# Fitting an antibody Fv to an archaeal PqqD

The site on archaeal coenzyme PQQ synthesis protein D (PqqD) posed a mixed chemical problem. Its helices presented valines and leucines bordered by glutamates and glutamines, while a neighboring strand offered backbone hydrogen bonds, a tyrosine and a lysine. A binder had to cover the nonpolar surface without leaving buried polar groups unpaired.

Target sequence: MGEEKRLSKRGWVTQSPEGDLLLVNDKGTAYKVSESVVAVWNIFEDKTVEEVVNEIASQVDVDINELREVVKQLTSQLQEAELLA

Starting Fv: VH: EVQLVQSGAEVKKPGASVKVSCKASGYTFTNDYAHWVRQAPGQGLEWIGGINVDSGSTKYRQKFQGRVTMTADTSTSTVYMELSSLRSEDTAVYYCARESNNYLYLVNEPPLEVWGQGTLVTVSS VL: DVQVTQSPSSLSASVGDRVTITCRSSQSVNLKNLFATLSWYLHKPGKAPQLLIYEASKRASGVPDRFSGSGSGTDFTLTISSLQPEDFATYYCMQEFLRRGTFGQGTKVEIK

All structures and outcomes were computed rather than measured, with each effect drawn from a comparison of predicted interfaces. Each variant was judged against the reference, the best design up to that point. Binder residues are marked heavy or light, and unmarked residues belong to the target. Numbering is sequential along each chain and follows no antibody convention.

## 1. Heavy S55K and light L98M

Heavy S55 in CDR-H2 grazed E69, while light L98 in CDR-L3 rested against V62, E66, L67 and V70. The variant ranked far lower. No reliable pose emerged, so the loss could not be traced to a contact or to either mutation.

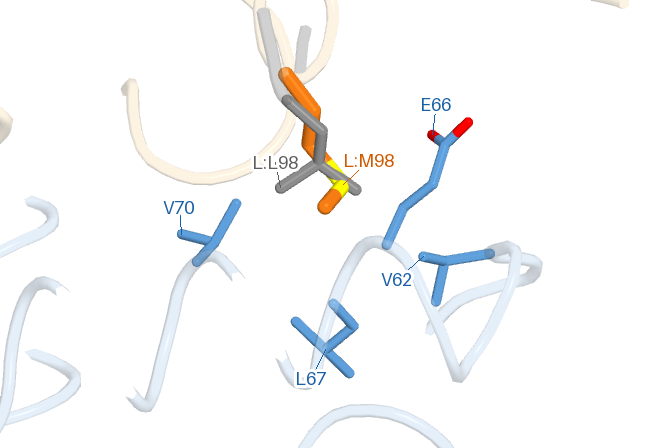
Light L98M, with the old side chain gray, the new one orange, and target V62, E66, L67 and V70 blue. In every panel, a dashed line is a polar contact in that particular model; the text counts only contacts that most of the models share.

## 2. Heavy N52S, heavy N102H, heavy L106V and light F35V

Heavy N52 brushed E69 and Q73, heavy N102 brushed Q77, and heavy L106 lay against Y31. Light F35 in CDR-L1 nestled among V40, L67, V70, V71 and L74 and made a backbone hydrogen bond to S36. Together the mutations were predicted to be very harmful. The complex could not be modelled confidently. Valine may have underfilled the helical patch, although that change was not isolated.

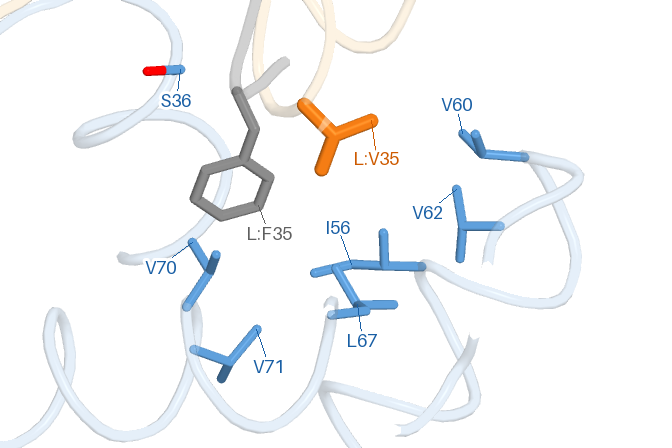
Light F35V with nearby target residues, including S36, L67, V70 and V71.

## 3. Heavy S57D and heavy Y105F

Heavy S57 in CDR-H2 hydrogen-bonded to E69, and heavy Y105 in CDR-H3 paired backbone to backbone with K32. This combination was computed to be unfavorable. The backbone pairing survived, but heavy D57 put negative charge beside E69, heavy K59 lost its salt bridge to that glutamate, and light R100 stopped packing against E66. Repulsion was a plausible cause, though the missing tyrosine hydroxyl could also have mattered.

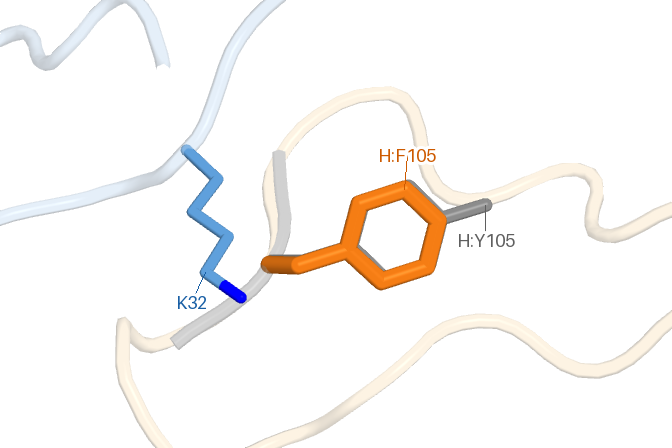
Heavy Y105F beside target K32.

## 4. Heavy N52S, heavy K59H, heavy L104G and heavy Y105Q

Heavy N52 skimmed E69 and Q73, and heavy K59 formed a salt bridge with E69. Heavy L104 contacted Y31, Q77 and L78, while heavy Y105 bonded to the K32 backbone. The variant ranked far below the reference, and its placement was uncertain. Histidine is usually neutral and glycine offers no side chain, so both charge pairing and packing may have suffered.

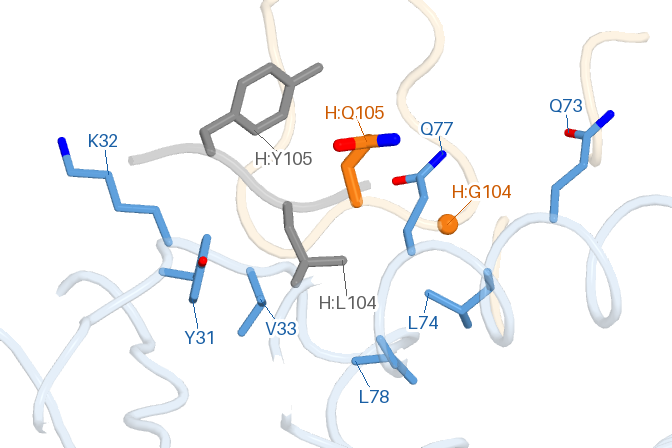
Heavy L104G and heavy Y105Q laid onto the earlier design's pose, near target Y31, K32, Q77 and L78.

## 5. Heavy Y103F, heavy L104N, heavy Y105H and heavy V107L

Within CDR-H3, heavy Y103 covered V37, V70 and L74 and made a backbone hydrogen bond to Q77. Heavy L104 met Y31, Q77 and L78, and the backbones of heavy Y105 and heavy V107 bonded to K32. The set was computed to be strongly unfavorable and gave no dependable pose. A polar asparagine in the leucine's largely nonpolar surroundings was one possible reason.

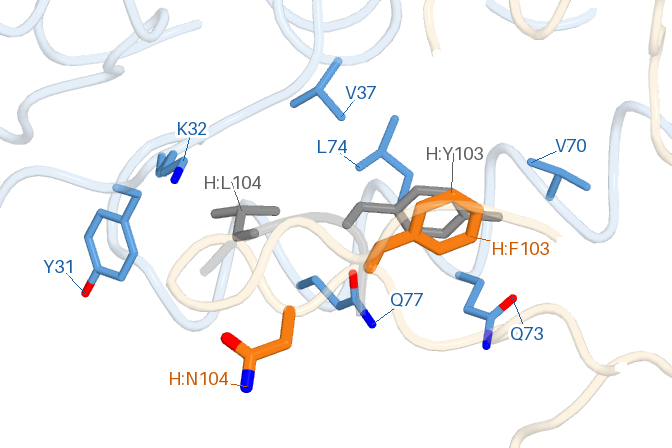
Heavy Y103F and heavy L104N near target Y31, V37, V70, L74 and Q77.

## 6. Heavy K59R and heavy Y103F

Heavy K59 paired with E69, and heavy Y103 lay over V37, V70 and L74, with a backbone bond to Q77. The variant ranked higher and became the reference.

Heavy R59 formed salt bridges with both E66 and E69, packed against E66 and hydrogen-bonded to its backbone. Heavy F103 kept the tyrosine's contacts and added packing against Q73 and Q77. Arginine's broad guanidinium group probably suited the neighboring glutamates, and a ring without a hydroxyl may have settled more easily. The comparison did not separate the two effects.

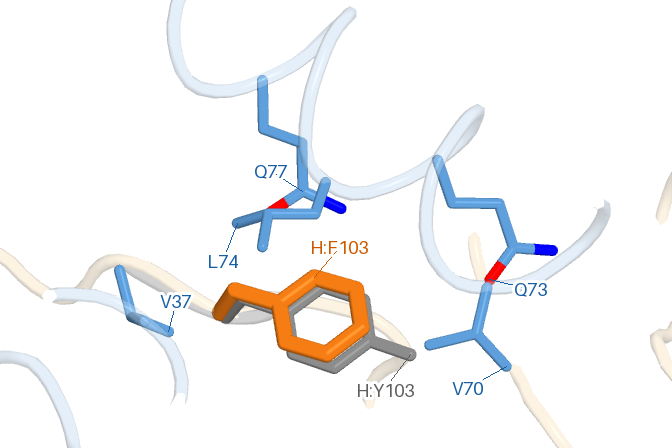
Heavy Y103F among target V37, V70, Q73, L74 and Q77.

## 7. Heavy N101E and heavy P110E

In CDR-H3, heavy N101 made a backbone hydrogen bond to Q77, whereas heavy P110 had no consistent target contact. The pair was predicted to be very harmful. The pose shifted, neither glutamate engaged the target steadily, and heavy F103 came away from V37, V70 and Q73. Added charge or the loss of proline's rigidity may have rearranged the loop in this background.

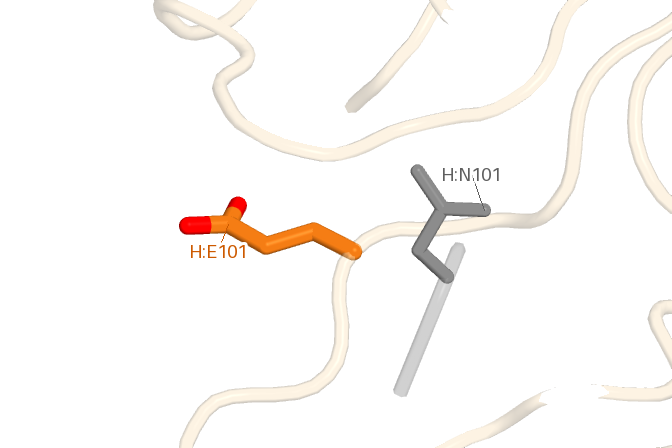
Heavy N101E, with the old binder laid onto the new pose and no target residue near enough to draw.

## 8. Heavy L104V and light L34I

In the reference, heavy L104 touched Y31, V33, Q77 and L78, and light L34 in CDR-L1 touched S36 and I56. The variant ranked lower. Heavy V104 gained a backbone bond to Q77 but lost V33, light I34 exchanged S36 for V40, and heavy Y105 no longer leaned on K32. Both replacements branch closer to the backbone than leucine, suggesting that shape mattered as well as hydrophobicity.

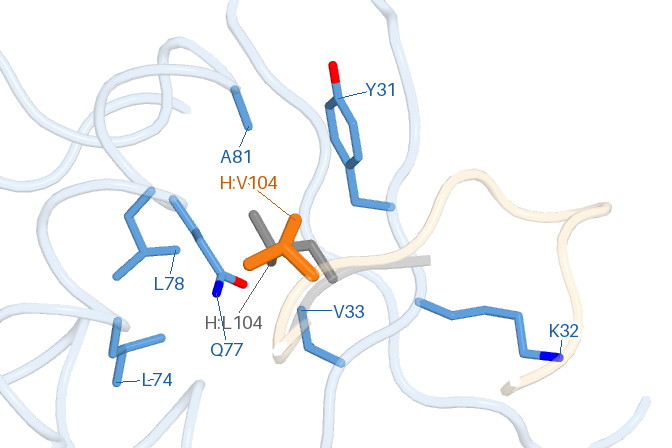
Heavy L104V near target Y31, V33, Q77 and L78.

## 9. Heavy L112E

Heavy L112, near the end of CDR-H3, made no lasting contact with the target. Its mutation was predicted to be helpful and was carried forward in the new reference. The glutamate made no steady contact either, so the contacts did not explain the gain. An indirect effect on the loop was possible.

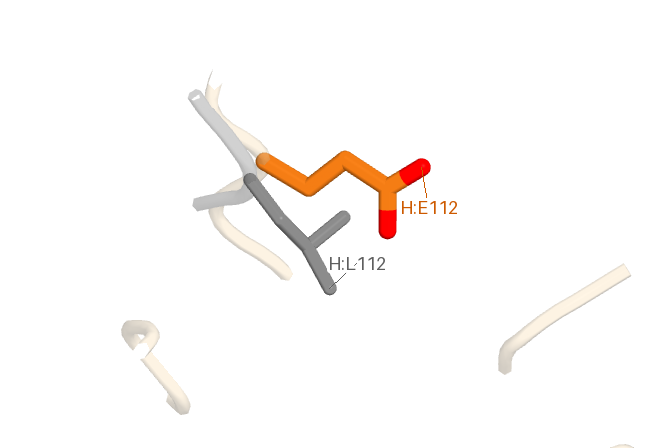
Heavy L112E, with no target residue close enough to show.

## 10. Heavy N52S, heavy S55H, heavy N102H and light K58H

Heavy N52 lightly touched E69 and Q73, heavy S55 now hydrogen-bonded to E69, and heavy N102 grazed Q77. Light K58 in CDR-L2 had no regular target partner. This variant ranked far lower.

Heavy H55 lay against Q73 and lacked the bond to E69. Heavy S52, heavy H102 and light H58 only brushed Q73, Q77 and D20, respectively. The lost hydrogen bond may have contributed, but these modest changes did not account well for so large a drop.

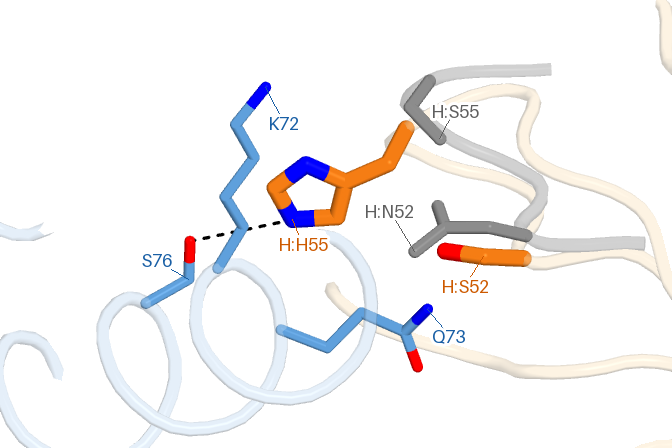
Heavy S55H and heavy N52S near target K72, Q73 and S76, with the old binder laid onto the new pose.

## 11. Heavy N31Y, heavy N52Q, heavy N102F and light L34V

Heavy N31 in CDR-H1 and heavy N102 just reached Q77, heavy N52 skimmed E69 and Q73, and light L34 rested on I56. The mutations were computed to be highly unfavorable.

Heavy Y31 gained packing against Q77 and a hydrogen bond to E80, while heavy Q52 and heavy F102 stayed peripheral. Light V34 lost I56 and only grazed S36 and V40. Valine may have been too short there, although any of the mutations could have contributed.

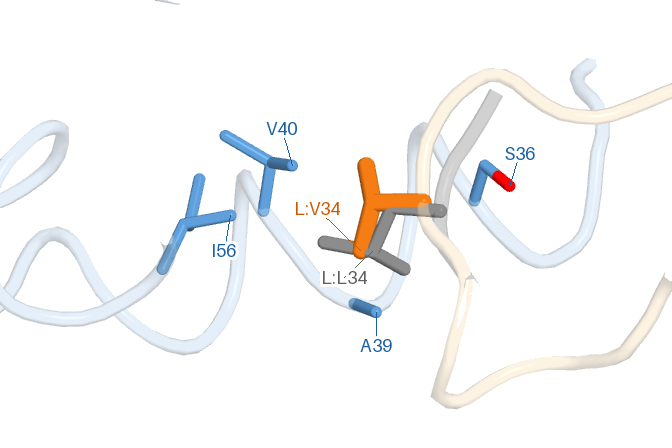
Light L34V near target S36, A39, V40 and I56.

## 12. Heavy N52D, heavy N101E, heavy P110E and light R99Y

Heavy N52 sat at the fringe of E69 and Q73, heavy N101 had its backbone bond to Q77, and heavy P110 lacked steady contact. Light R99 in CDR-L3 scarcely reached V70 and Q73. The variant ranked higher, and all four mutations entered the reference.

Heavy D52 hydrogen-bonded to Q73 despite the like charge of nearby E69, and heavy E101 kept the bond to Q77. K32 gained a salt bridge with heavy E110 and a backbone hydrogen bond with heavy E109, while light Y99 packed against V70. Better charge pairing and nonpolar coverage probably helped. The same two glutamate mutations had ranked far lower in variant 7, so their effect seemed to depend on the accompanying mutations or on heavy E112.

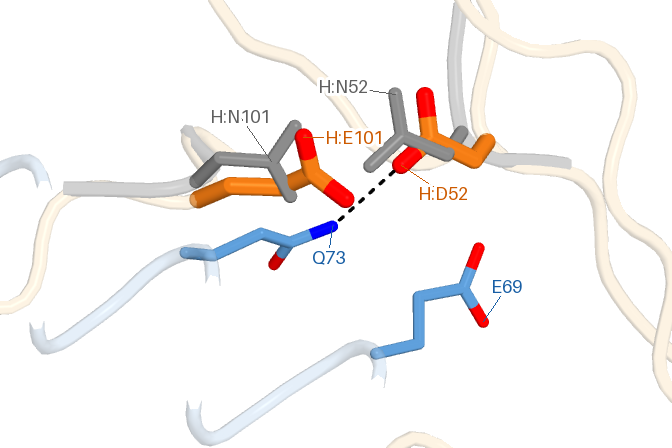
Heavy N101E and heavy N52D with target E69 and Q73.

## 13. Heavy R59K

Heavy R59 bridged E66 and E69, packed against E66 and bonded to its backbone. Returning to lysine was predicted to be harmful. Heavy K59 retained the E69 salt bridge and the E66 packing but lost the polar interactions with E66. This isolated change supported the inference that arginine's ability to span both glutamates mattered.

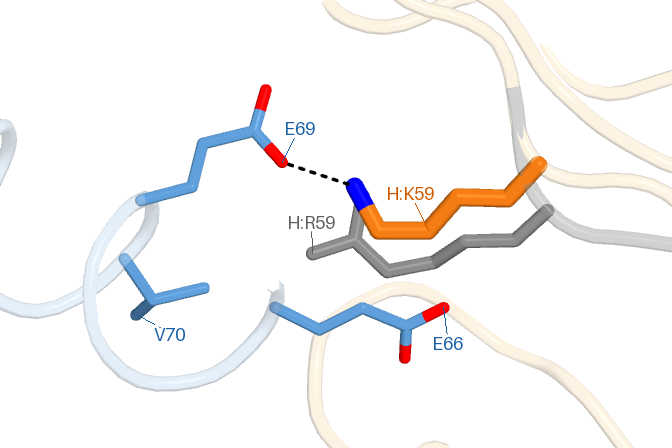
Heavy R59K beside target E66, E69 and V70.

## 14. Light L34Y and light F35L

Light L34 contacted S36 and I56, while light F35 covered V40, L67, V70 and L74 and made a backbone bond to S36. The pair was predicted to be harmless, ranking about level with the reference, which was retained. Light L35 kept only V40 and V70, and light Y34 lay against Q59 and V60. The tyrosine's new packing may have offset the leucine's smaller footprint.

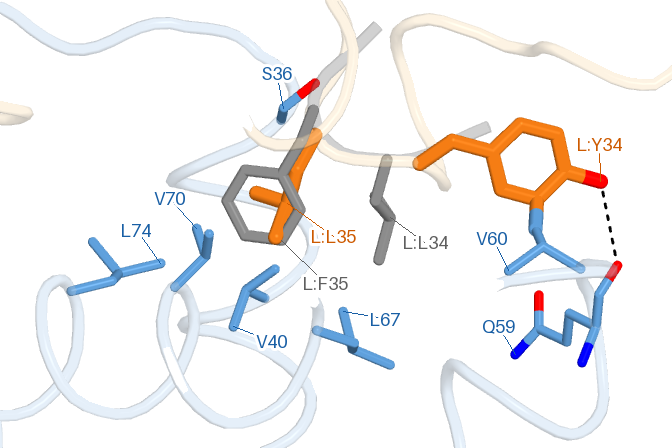
Light F35L and light L34Y near target S36, V40, Q59, V60 and V70.

## 15. Heavy Y105Q

Heavy Y105 packed against K32 and paired with its backbone. Glutamine was computed to be unfavorable here. It preserved both interactions, while heavy V107 gained packing against A30 and light F35 against S36, so the contacts left the decline unexplained.

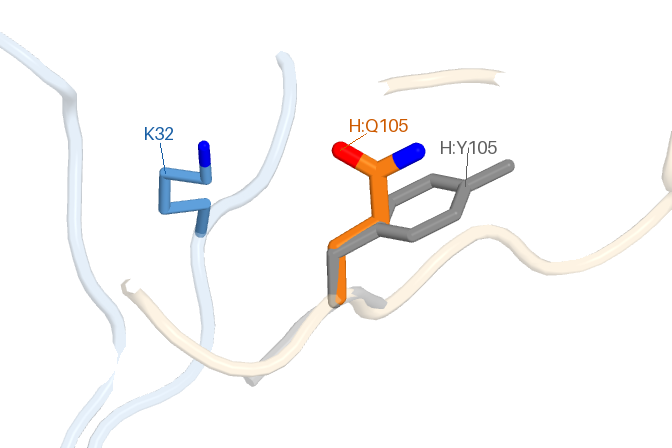
Heavy Y105Q next to target K32.

## The resulting design

Variant 12 was the best overall and ranked far higher than the start, with a confidently predicted interface. It carried N52D, K59R, N101E, Y103F, P110E and L112E in the heavy chain and R99Y in the light chain.

Final Fv: VH: EVQLVQSGAEVKKPGASVKVSCKASGYTFTNDYAHWVRQAPGQGLEWIGGIDVDSGSTRYRQKFQGRVTMTADTSTSTVYMELSSLRSEDTAVYYCARESENFLYLVNEEPEEVWGQGTLVTVSS VL: DVQVTQSPSSLSASVGDRVTITCRSSQSVNLKNLFATLSWYLHKPGKAPQLLIYEASKRASGVPDRFSGSGSGTDFTLTISSLQPEDFATYYCMQEFLYRGTFGQGTKVEIK

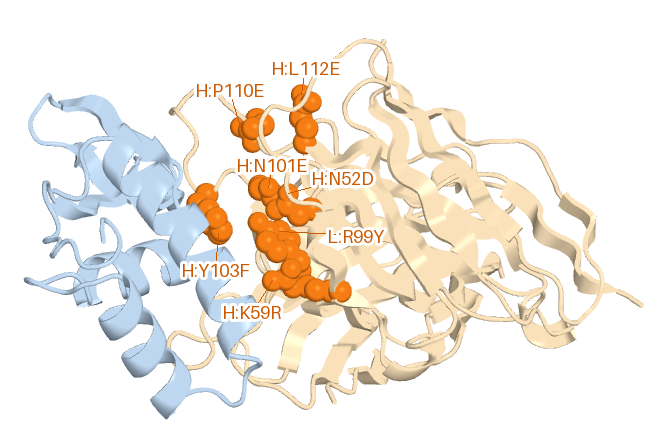
The final complex, with the target pale blue, the binder pale orange and side chains that differ from the start as orange spheres.

## What the target wanted from a binder

The predictions favored substantial nonpolar side chains over the helical patch around V70: aromatic rings at heavy 103, light 35 and light 99, with light F97 and light L98 reaching V62. Leucine at light 35 was tolerated alongside tyrosine at light 34. At the strand, the favored design placed leucines at heavy 104 and heavy 106 against Y31, kept tyrosine at heavy 105, and bonded the CDR-H3 backbone to K32.

Among charged residues, the clearest predicted preference at the interface was arginine at heavy 59, spanning E66 and E69, with light R100 also pairing with E66. Glutamate at heavy 112 was favored without steady contact, while glutamate at heavy 110 reached K32 in only one background.

The predictions argued against shortening heavy L104, placing valine at light 34 or light 35, or putting an acid at heavy 57, although one at heavy 52 was accommodated. These warnings came from combined mutations and were less certain than the single-mutation results at heavy 59, heavy 105 and heavy 112.